# Reading an antibody interface with a bacterial zinc transporter

The starting design is an antibody Fv that sits against a helical surface of its target, a bacterial zinc transporter, using loops from both chains.

Target sequence: MSEKSTIEKLQILLPHWVEHNNNHEAEFSKWAEAAGQAGEKSLAELLNKAVASMAATDAILKEALKLVGGPGKEHHHHHHHGHDHDHDHHHN

Starting design: VH: EVQLVQSGAEVKKPGSSVKVSCKASGGSFGTSVISWVRQAPGQGLEWMGAIIPVLDMTNYAQKFQGRVTITADESTSTAYMELSSLRSEDTAVYYCARLDFRGGDITYWGQGTLVTVSS VL: NFMLTQPHSVSESPGKTVTISCTRSSGSISKSYIQWYQQRPGSAPTTVIYEDSKRPSGVPDRFSGSIDSSSNSASLTISGLKTEDEADYYCQSLKISELYGVFGGGTKLTVL

In silico complex, binder last:
Amino acid sequence: MSEKSTIEKLQILLPHWVEHNNNHEAEFSKWAEAAGQAGEKSLAELLNKAVASMAATDAILKEALKLVGGPGKEHHHHHHHGHDHDHDHHHN
Amino acid sequence: EVQLVQSGAEVKKPGSSVKVSCKASGGSFGTSVISWVRQAPGQGLEWMGAIIPVLDMTNYAQKFQGRVTITADESTSTAYMELSSLRSEDTAVYYCARLDFRGGDITYWGQGTLVTVSS
Amino acid sequence: NFMLTQPHSVSESPGKTVTISCTRSSGSISKSYIQWYQQRPGSAPTTVIYEDSKRPSGVPDRFSGSIDSSSNSASLTISGLKTEDEADYYCQSLKISELYGVFGGGTKLTVL
Repeated sequence: MSEKSTIEKLQILLPHWVEHNNNHEAEFSKWAEAAGQAGEKSLAELLNKAVASMAATDAILKEALKLVGGPGKEHHHHHHHGHDHDHDHHHN
Repeated sequence: EVQLVQSGAEVKKPGSSVKVSCKASGGSFGTSVISWVRQAPGQGLEWMGAIIPVLDMTNYAQKFQGRVTITADESTSTAYMELSSLRSEDTAVYYCARLDFRGGDITYWGQGTLVTVSS
Repeated sequence: NFMLTQPHSVSESPGKTVTISCTRSSGSISKSYIQWYQQRPGSAPTTVIYEDSKRPSGVPDRFSGSIDSSSNSASLTISGLKTEDEADYYCQSLKISELYGVFGGGTKLTVL
């Protein structure tokens, strides 16, 4: 079997990168709320700005996915399952 | 719930300027594409330009380049569109439209602002 | 610098199916995301399709969107037509990375 092309690899990686970013965004949002509750308004604002910037990045990555022809062959259970199970912020 | 409320109708003379506001509620204002779209009487929708506040990024349709300025104020969750050197053919309903990256990438529309340019 | 071309009008009877086309003049339609908006007289547009084929919550599943690379077009299909579907319909291409949008000319749907 030949190795996957760059395009084929990106079709798998781009959805994974977006999912990974969504997990970070959720965690940052949770801690922004906690910081606000603790009276740390500037910290909460910075964390929310980080979330906003990552959301804009995710939109651009979705456009990249469109350019390469959409997500690769259905492997979602593999890339979800656990070889990245140590995504550490998966404490979600 | 995402909502967009625009400023009221305006009547303007040729050569003047108009500034229309669009106040967003719900969702995250900074993570949106806020577009300005106009519709002349009996005509279709015409894209004028847009802003992404968190990136401080704007762009304008070439037709309006030099006459339109789109800005946003994150502290009030309000976007603005200013169109200068008005002519009678600028008579239209002006809409803001918001695509929130955190809100499922669905576009929501303001109610529209009628701008009438007449002598 | 491209145009999206729609038919000026379409009509069909209640209960039937209509398809509204949106043809891109240059560059590939399959490399962009297409939205569809419904606009009733005197009202602001509302989204019926986004990202080519997705429906917002509350939009009936008789509305569907598709892309045809061979004709370089997008289509909005409305099955089981109801008189309430009578409206103007617009396609739009929006490229977020360049902050650039284009609307089709609009299609008046009449339900007879």

Residues are numbered sequentially along each chain, without an antibody numbering scheme. All structures and effects on binding here are inferred by computation, not observed in experiments.

Heavy-chain Thr31, Val54, Phe101 and Arg102 cover a nonpolar patch formed by target Val51, Ala52, Ala55, Ala56 and Ala59. Target Lys62 forms salt bridges with heavy-chain Asp105 and light-chain Glu51, and target Lys66 with light-chain Asp52. Light-chain Tyr33 lies against both lysines, and light-chain Lys31 against target Leu67. Light-chain Ile96 and Ser97 hydrogen-bond to target Glu63.

Each mutant is made from the running best, initially the starting design, and compared with it.

## 1. Light-chain Ser97Arg

Problem: What happens when a long, positive side chain replaces this CDR-L3 serine?

Solution: Ser97Arg gives a predicted loss and is dropped. Serine rests on target Ile60 and bonds to target Glu63 through both backbone and hydroxyl. The mutant cannot be placed reliably, so the missing hydroxyl is only a possible cause.

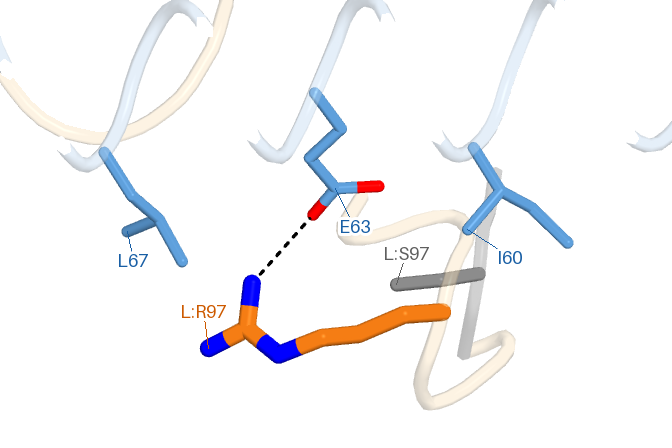
Light-chain Ser97Arg is shown with the old side chain gray, the new one orange, and target Ile60, Glu63 and Leu67 blue. Only one of the repeated predictions is pictured each time, with dashes for its possible hydrogen bonds; the text goes by what most predictions agree on, which may be fewer bonds.

## 2. Light-chain Tyr33Trp

Problem: How does a larger aromatic ring fare in CDR-L1?

Solution: Tyr33Trp leaves predicted binding about the same, so tyrosine stays. Tryptophan still lies against target Lys62 and Lys66. The hydrogen bond to the Lys62 backbone goes, while the backbone of light-chain Ser32 gains one to target Lys66, perhaps in compensation.

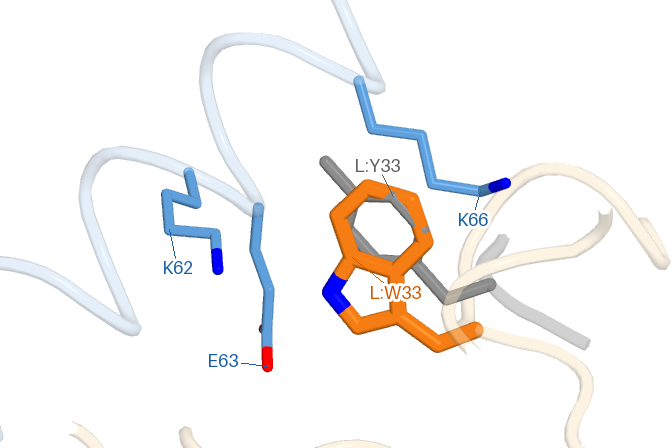
Light-chain Tyr33Trp appears with target Lys62, Glu63 and Lys66.

## 3. Light-chain Ser32Ile

Problem: What follows when the neighboring serine becomes branched and nonpolar?

Solution: Ser32Ile brings a predicted gain and enters the running best. Both side chains only graze target Lys66, so the contacts do not explain the improvement.

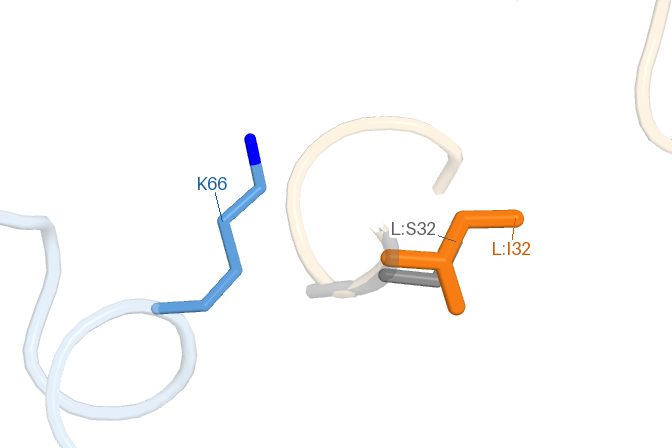
Light-chain Ser32Ile is drawn beside target Lys66.

## 4. Light-chain Glu51Gln

Problem: Does removing this CDR-L2 charge matter?

Solution: The prediction hardly changes with Glu51Gln, and glutamate is retained. The salt bridge to target Lys62 dwindles to a marginal contact, and the binder shifts. That bridge seems dispensable, possibly because heavy-chain Asp105 also pairs with the lysine.

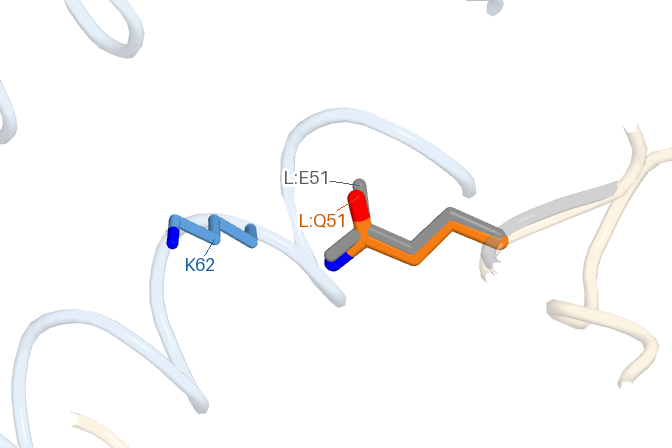
Light-chain Glu51Gln is shown near target Lys62, with the old binder overlaid on the new pose.

## 5. Light-chain Ile96Val

Problem: What does trimming one carbon from this CDR-L3 residue do?

Solution: Ile96Val is predicted to be roughly neutral and is not carried forward. Valine keeps both the contact with target Ala59 and the backbone hydrogen bond to target Glu63, suggesting that the extra carbon adds little.

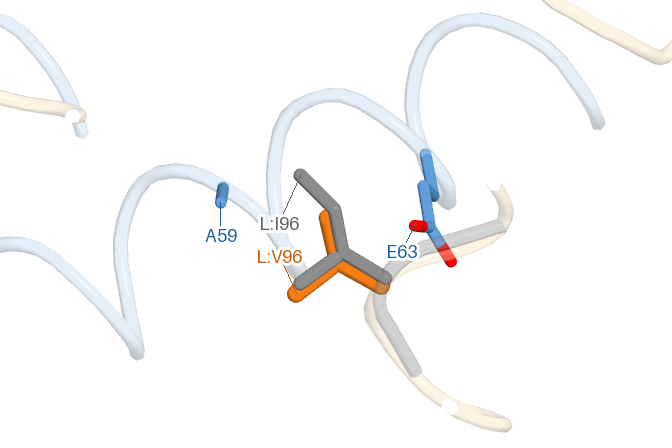
Light-chain Ile96Val appears with target Ala59 and Glu63.

## 6. Light-chain Tyr33Gln

Problem: How does a flexible amide compare with the tyrosine ring?

Solution: A predicted loss follows Tyr33Gln, which is set aside. Tyrosine lies along target Lys62 and Lys66 and bonds to the Lys62 backbone. No dependable structure emerges for the mutant, but glutamine plausibly lacks the broad face that suits the lysines' hydrocarbon stems.

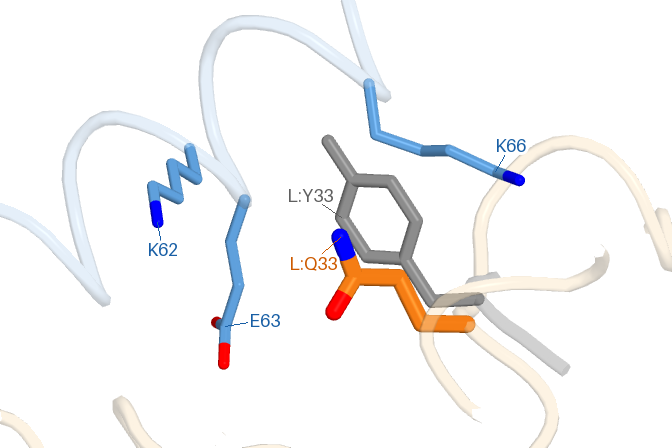
Light-chain Tyr33Gln is drawn with target Lys62, Glu63 and Lys66.

## 7. Light-chain Ser97Pro

Problem: What is the effect of stiffening CDR-L3 with proline?

Solution: Ser97Pro causes a large predicted loss, so serine stays. Proline has neither a hydroxyl nor a backbone NH to offer target Glu63, which serine engages through both side chain and backbone. This explanation is tentative, since the mutant's placement is uncertain.

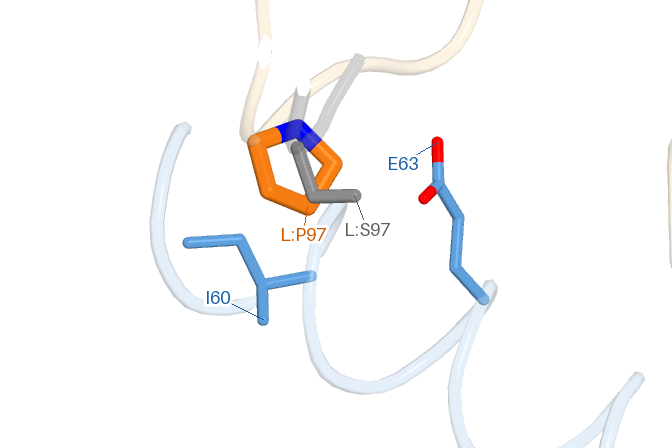
Light-chain Ser97Pro is shown beside target Ile60 and Glu63.

## 8. Heavy-chain Val54Gly

Problem: What happens when this CDR-H2 side chain is removed?

Solution: Val54Gly yields a large predicted gain and joins the running best. Valine rests on target Ala52, whereas glycine only brushes target Lys49 and Ala52. Heavy-chain Leu55 now settles onto target Ala52 and Ser53, and heavy-chain Thr31 replaces heavy-chain Arg102 against target Val51. Less bulk or more backbone freedom may let the neighbors fit better.

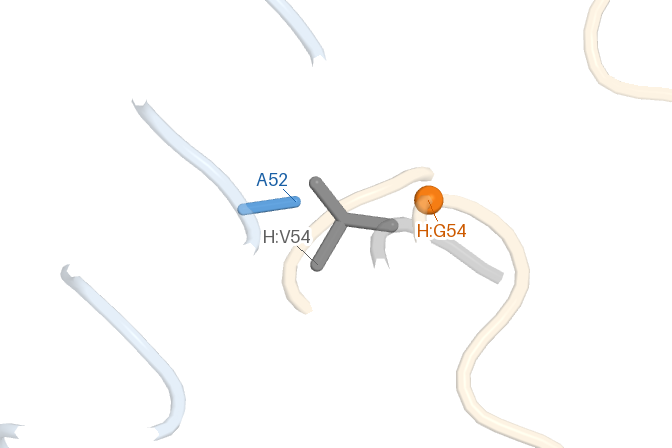
Heavy-chain Val54Gly appears near target Ala52, with the old binder overlaid on the new pose.

## 9. Light-chain Ser97Phe

Problem: How does an aromatic side chain fare beside target Ile60?

Solution: Ser97Phe is dropped after a large predicted loss. Phenylalanine contacts target Ile60 and keeps the backbone bond to target Glu63, but forfeits the side-chain bond. Light-chain Glu98 also comes close to target Glu63, probably adding repulsion. Renewed contact between heavy-chain Arg102 and target Val51 evidently does not compensate.

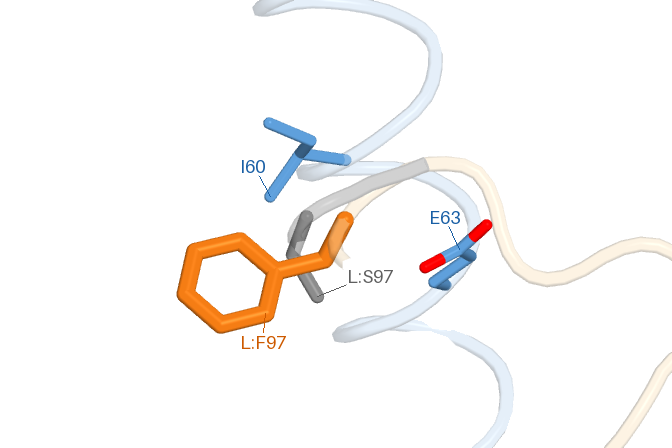
Light-chain Ser97Phe is drawn with target Ile60 and Glu63.

## 10. Light-chain Tyr33Val

Problem: What does a compact nonpolar residue do in place of the ring?

Solution: Tyr33Val produces a predicted loss and is not kept. Valine reaches target Lys66 but gives up the packing and hydrogen bond at target Lys62, which also loses its bridge to light-chain Glu51. Heavy-chain Arg102 gains contacts with target Ser29 and Val51, apparently too little to offset this. Alongside tryptophan and glutamine, valine points to a preference for an aromatic ring.

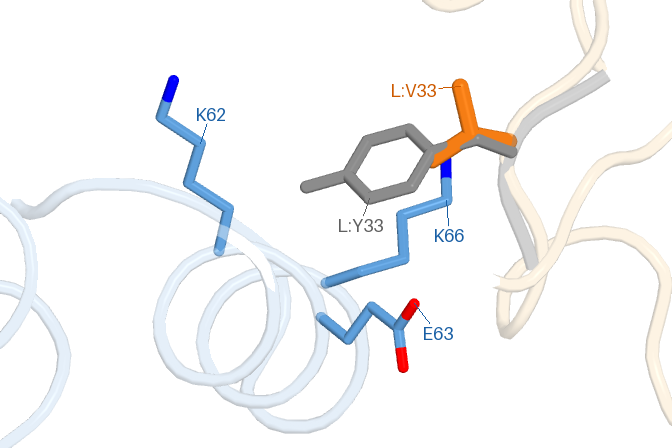
Light-chain Tyr33Val appears with target Lys62, Glu63 and Lys66.

## 11. Light-chain Ser30Thr

Problem: Does an added methyl group matter at this CDR-L1 position?

Solution: Ser30Thr makes no appreciable predicted difference, and the running best stands. Either residue merely skims target Lys66, consistent with a peripheral position.

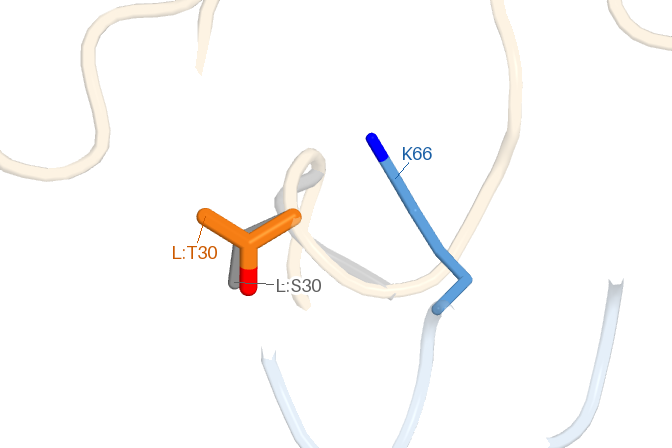
Light-chain Ser30Thr is shown beside target Lys66.

## 12. Light-chain Ile32Lys

Problem: What follows when this isoleucine gives way to a positive side chain?

Solution: A large predicted loss accompanies Ile32Lys, so isoleucine remains. In the running best, its backbone now hydrogen-bonds to target Lys66. The new lysine loses that bond and makes only glancing contact, and repulsion between the two positive charges may contribute.

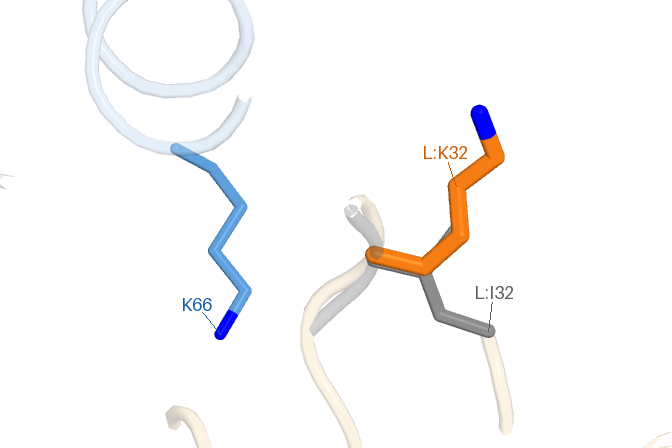
Light-chain Ile32Lys is drawn near target Lys66.

## 13. Light-chain Ser97Ile

Problem: How does a branched hydrocarbon compare with serine here?

Solution: Ser97Ile results in a predicted loss and is set aside. Isoleucine meets target Ile60 and keeps the backbone bond to target Glu63, against which light-chain Ile96 now also rests. The hydroxyl's bond to Glu63 is gone, however, and seems worth more than the added packing.

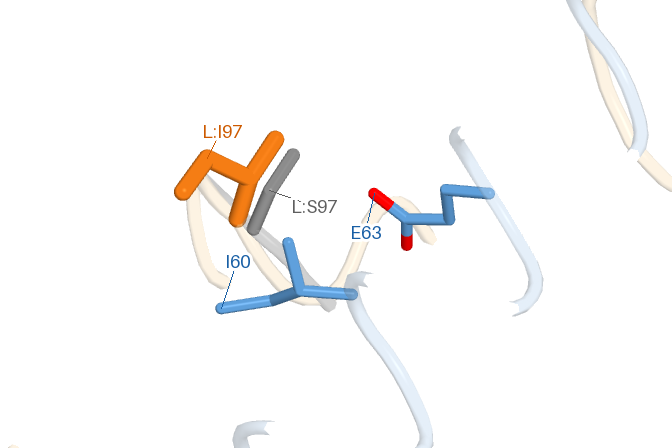
Light-chain Ser97Ile appears with target Ile60 and Glu63.

## 14. Heavy-chain Arg102Tyr

Problem: What happens when this CDR-H3 residue trades its charge for a ring?

Solution: Arg102Tyr gives a predicted gain and is carried forward. Arginine forms a salt bridge with target Glu25 and touches target Ala55. Tyrosine instead hydrogen-bonds to Glu25 and lies against target Val51. A ring with a polar tip may better suit this border between nonpolar and charged surface.

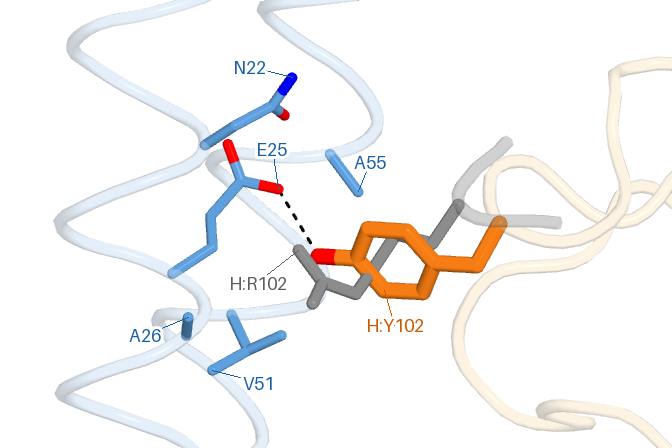
Heavy-chain Arg102Tyr is shown among target Asn22, Glu25, Ala26, Val51 and Ala55.

## 15. Heavy-chain Gly54Pro

Problem: What is the effect of exchanging flexible glycine for rigid proline?

Solution: Gly54Pro brings a predicted loss, and glycine stays. Proline presses on target Ala52, which glycine scarcely reaches, while heavy-chain Thr31 loses its contact with that alanine. Like valine, proline may hinder the fit of its neighbors.

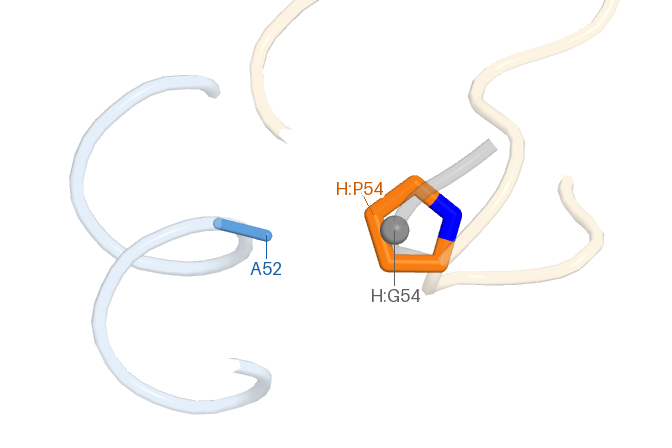
Heavy-chain Gly54Pro is drawn beside target Ala52.

## 16. Heavy-chain Leu55Asp

Problem: How does an acidic residue fare in place of this CDR-H2 leucine?

Solution: Leu55Asp incurs a large predicted loss and is dropped. Leucine covers target Ala52 and Ser53, whereas aspartate finds no stable partner, probably because this uncharged patch cannot repay the cost of burying a charge. The binder shifts, separating heavy-chain Thr31 from target Ala55 and breaking the bond from heavy-chain Tyr102 to target Glu25. Light-chain Ile96 moves from target Ala59 to Ile60.

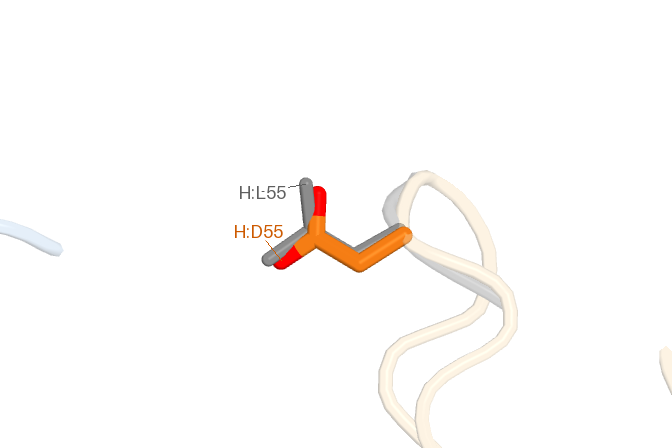
Heavy-chain Leu55Asp is shown with the old binder overlaid on the new pose and no target residue near enough to draw.

## 17. Light-chain Lys31Arg

Problem: Does the choice of positive side chain matter here in CDR-L1?

Solution: With Lys31Arg, predicted binding is essentially unchanged, and lysine is retained. Arginine still lies against target Leu67 but lacks lysine's hydrogen bond to its backbone, suggesting that this bond contributes little.

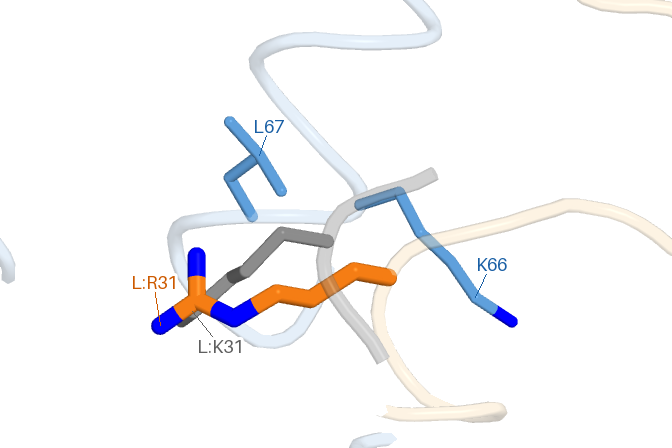
Light-chain Lys31Arg appears with target Lys66 and Leu67.

## The overall best design

Mutant 14 is the overall best, combining light-chain Ser32Ile with heavy-chain Val54Gly and Arg102Tyr. It shows a large predicted gain over the start, and its interface is modelled with moderate confidence.

Final design: VH: EVQLVQSGAEVKKPGSSVKVSCKASGGSFGTSVISWVRQAPGQGLEWMGAIIPGLDMTNYAQKFQGRVTITADESTSTAYMELSSLRSEDTAVYYCARLDFYGGDITYWGQGTLVTVSS VL: NFMLTQPHSVSESPGKTVTISCTRSSGSISKIYIQWYQQRPGSAPTTVIYEDSKRPSGVPDRFSGSIDSSSNSASLTISGLKTEDEADYYCQSLKISELYGVFGGGTKLTVL

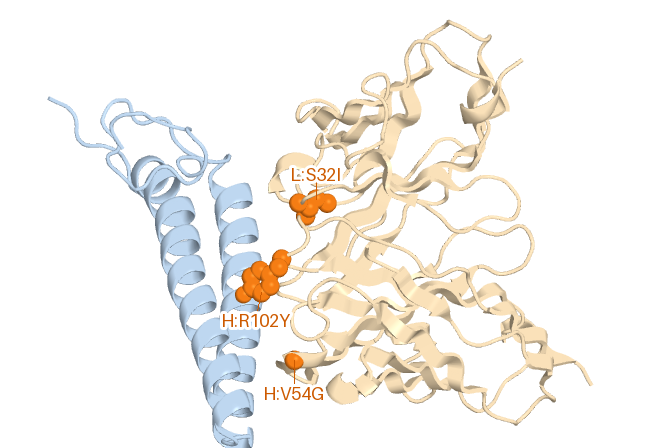
The whole final complex shows the target in pale blue, the binder in pale orange, and side chains that differ from the start as orange spheres.

## What this target wants from a binder

Over the target's alanine-rich stretch from Val51 to Ala59, the predictions favor uncharged packing, supplied by heavy-chain Thr31, Leu55 and Phe101 and by isoleucine or valine at light-chain position 96. They prefer glycine at heavy-chain position 54, and tyrosine at heavy-chain position 102 to reach target Glu25 and Val51.

Around target Lys62 and Lys66, they favor an aromatic ring at light-chain position 33 and isoleucine at position 32. Heavy-chain Asp105 and light-chain Asp52 provide salt bridges, although no mutant tests them. At target Glu63, light-chain Ser97 outperforms every replacement tried, probably because both its backbone and its hydroxyl form hydrogen bonds.

The predictions weigh against losing that serine, putting glutamine or valine at light-chain position 33, or placing lysine at light-chain position 32. On the heavy chain, they disfavor valine or proline at position 54 and aspartate at position 55.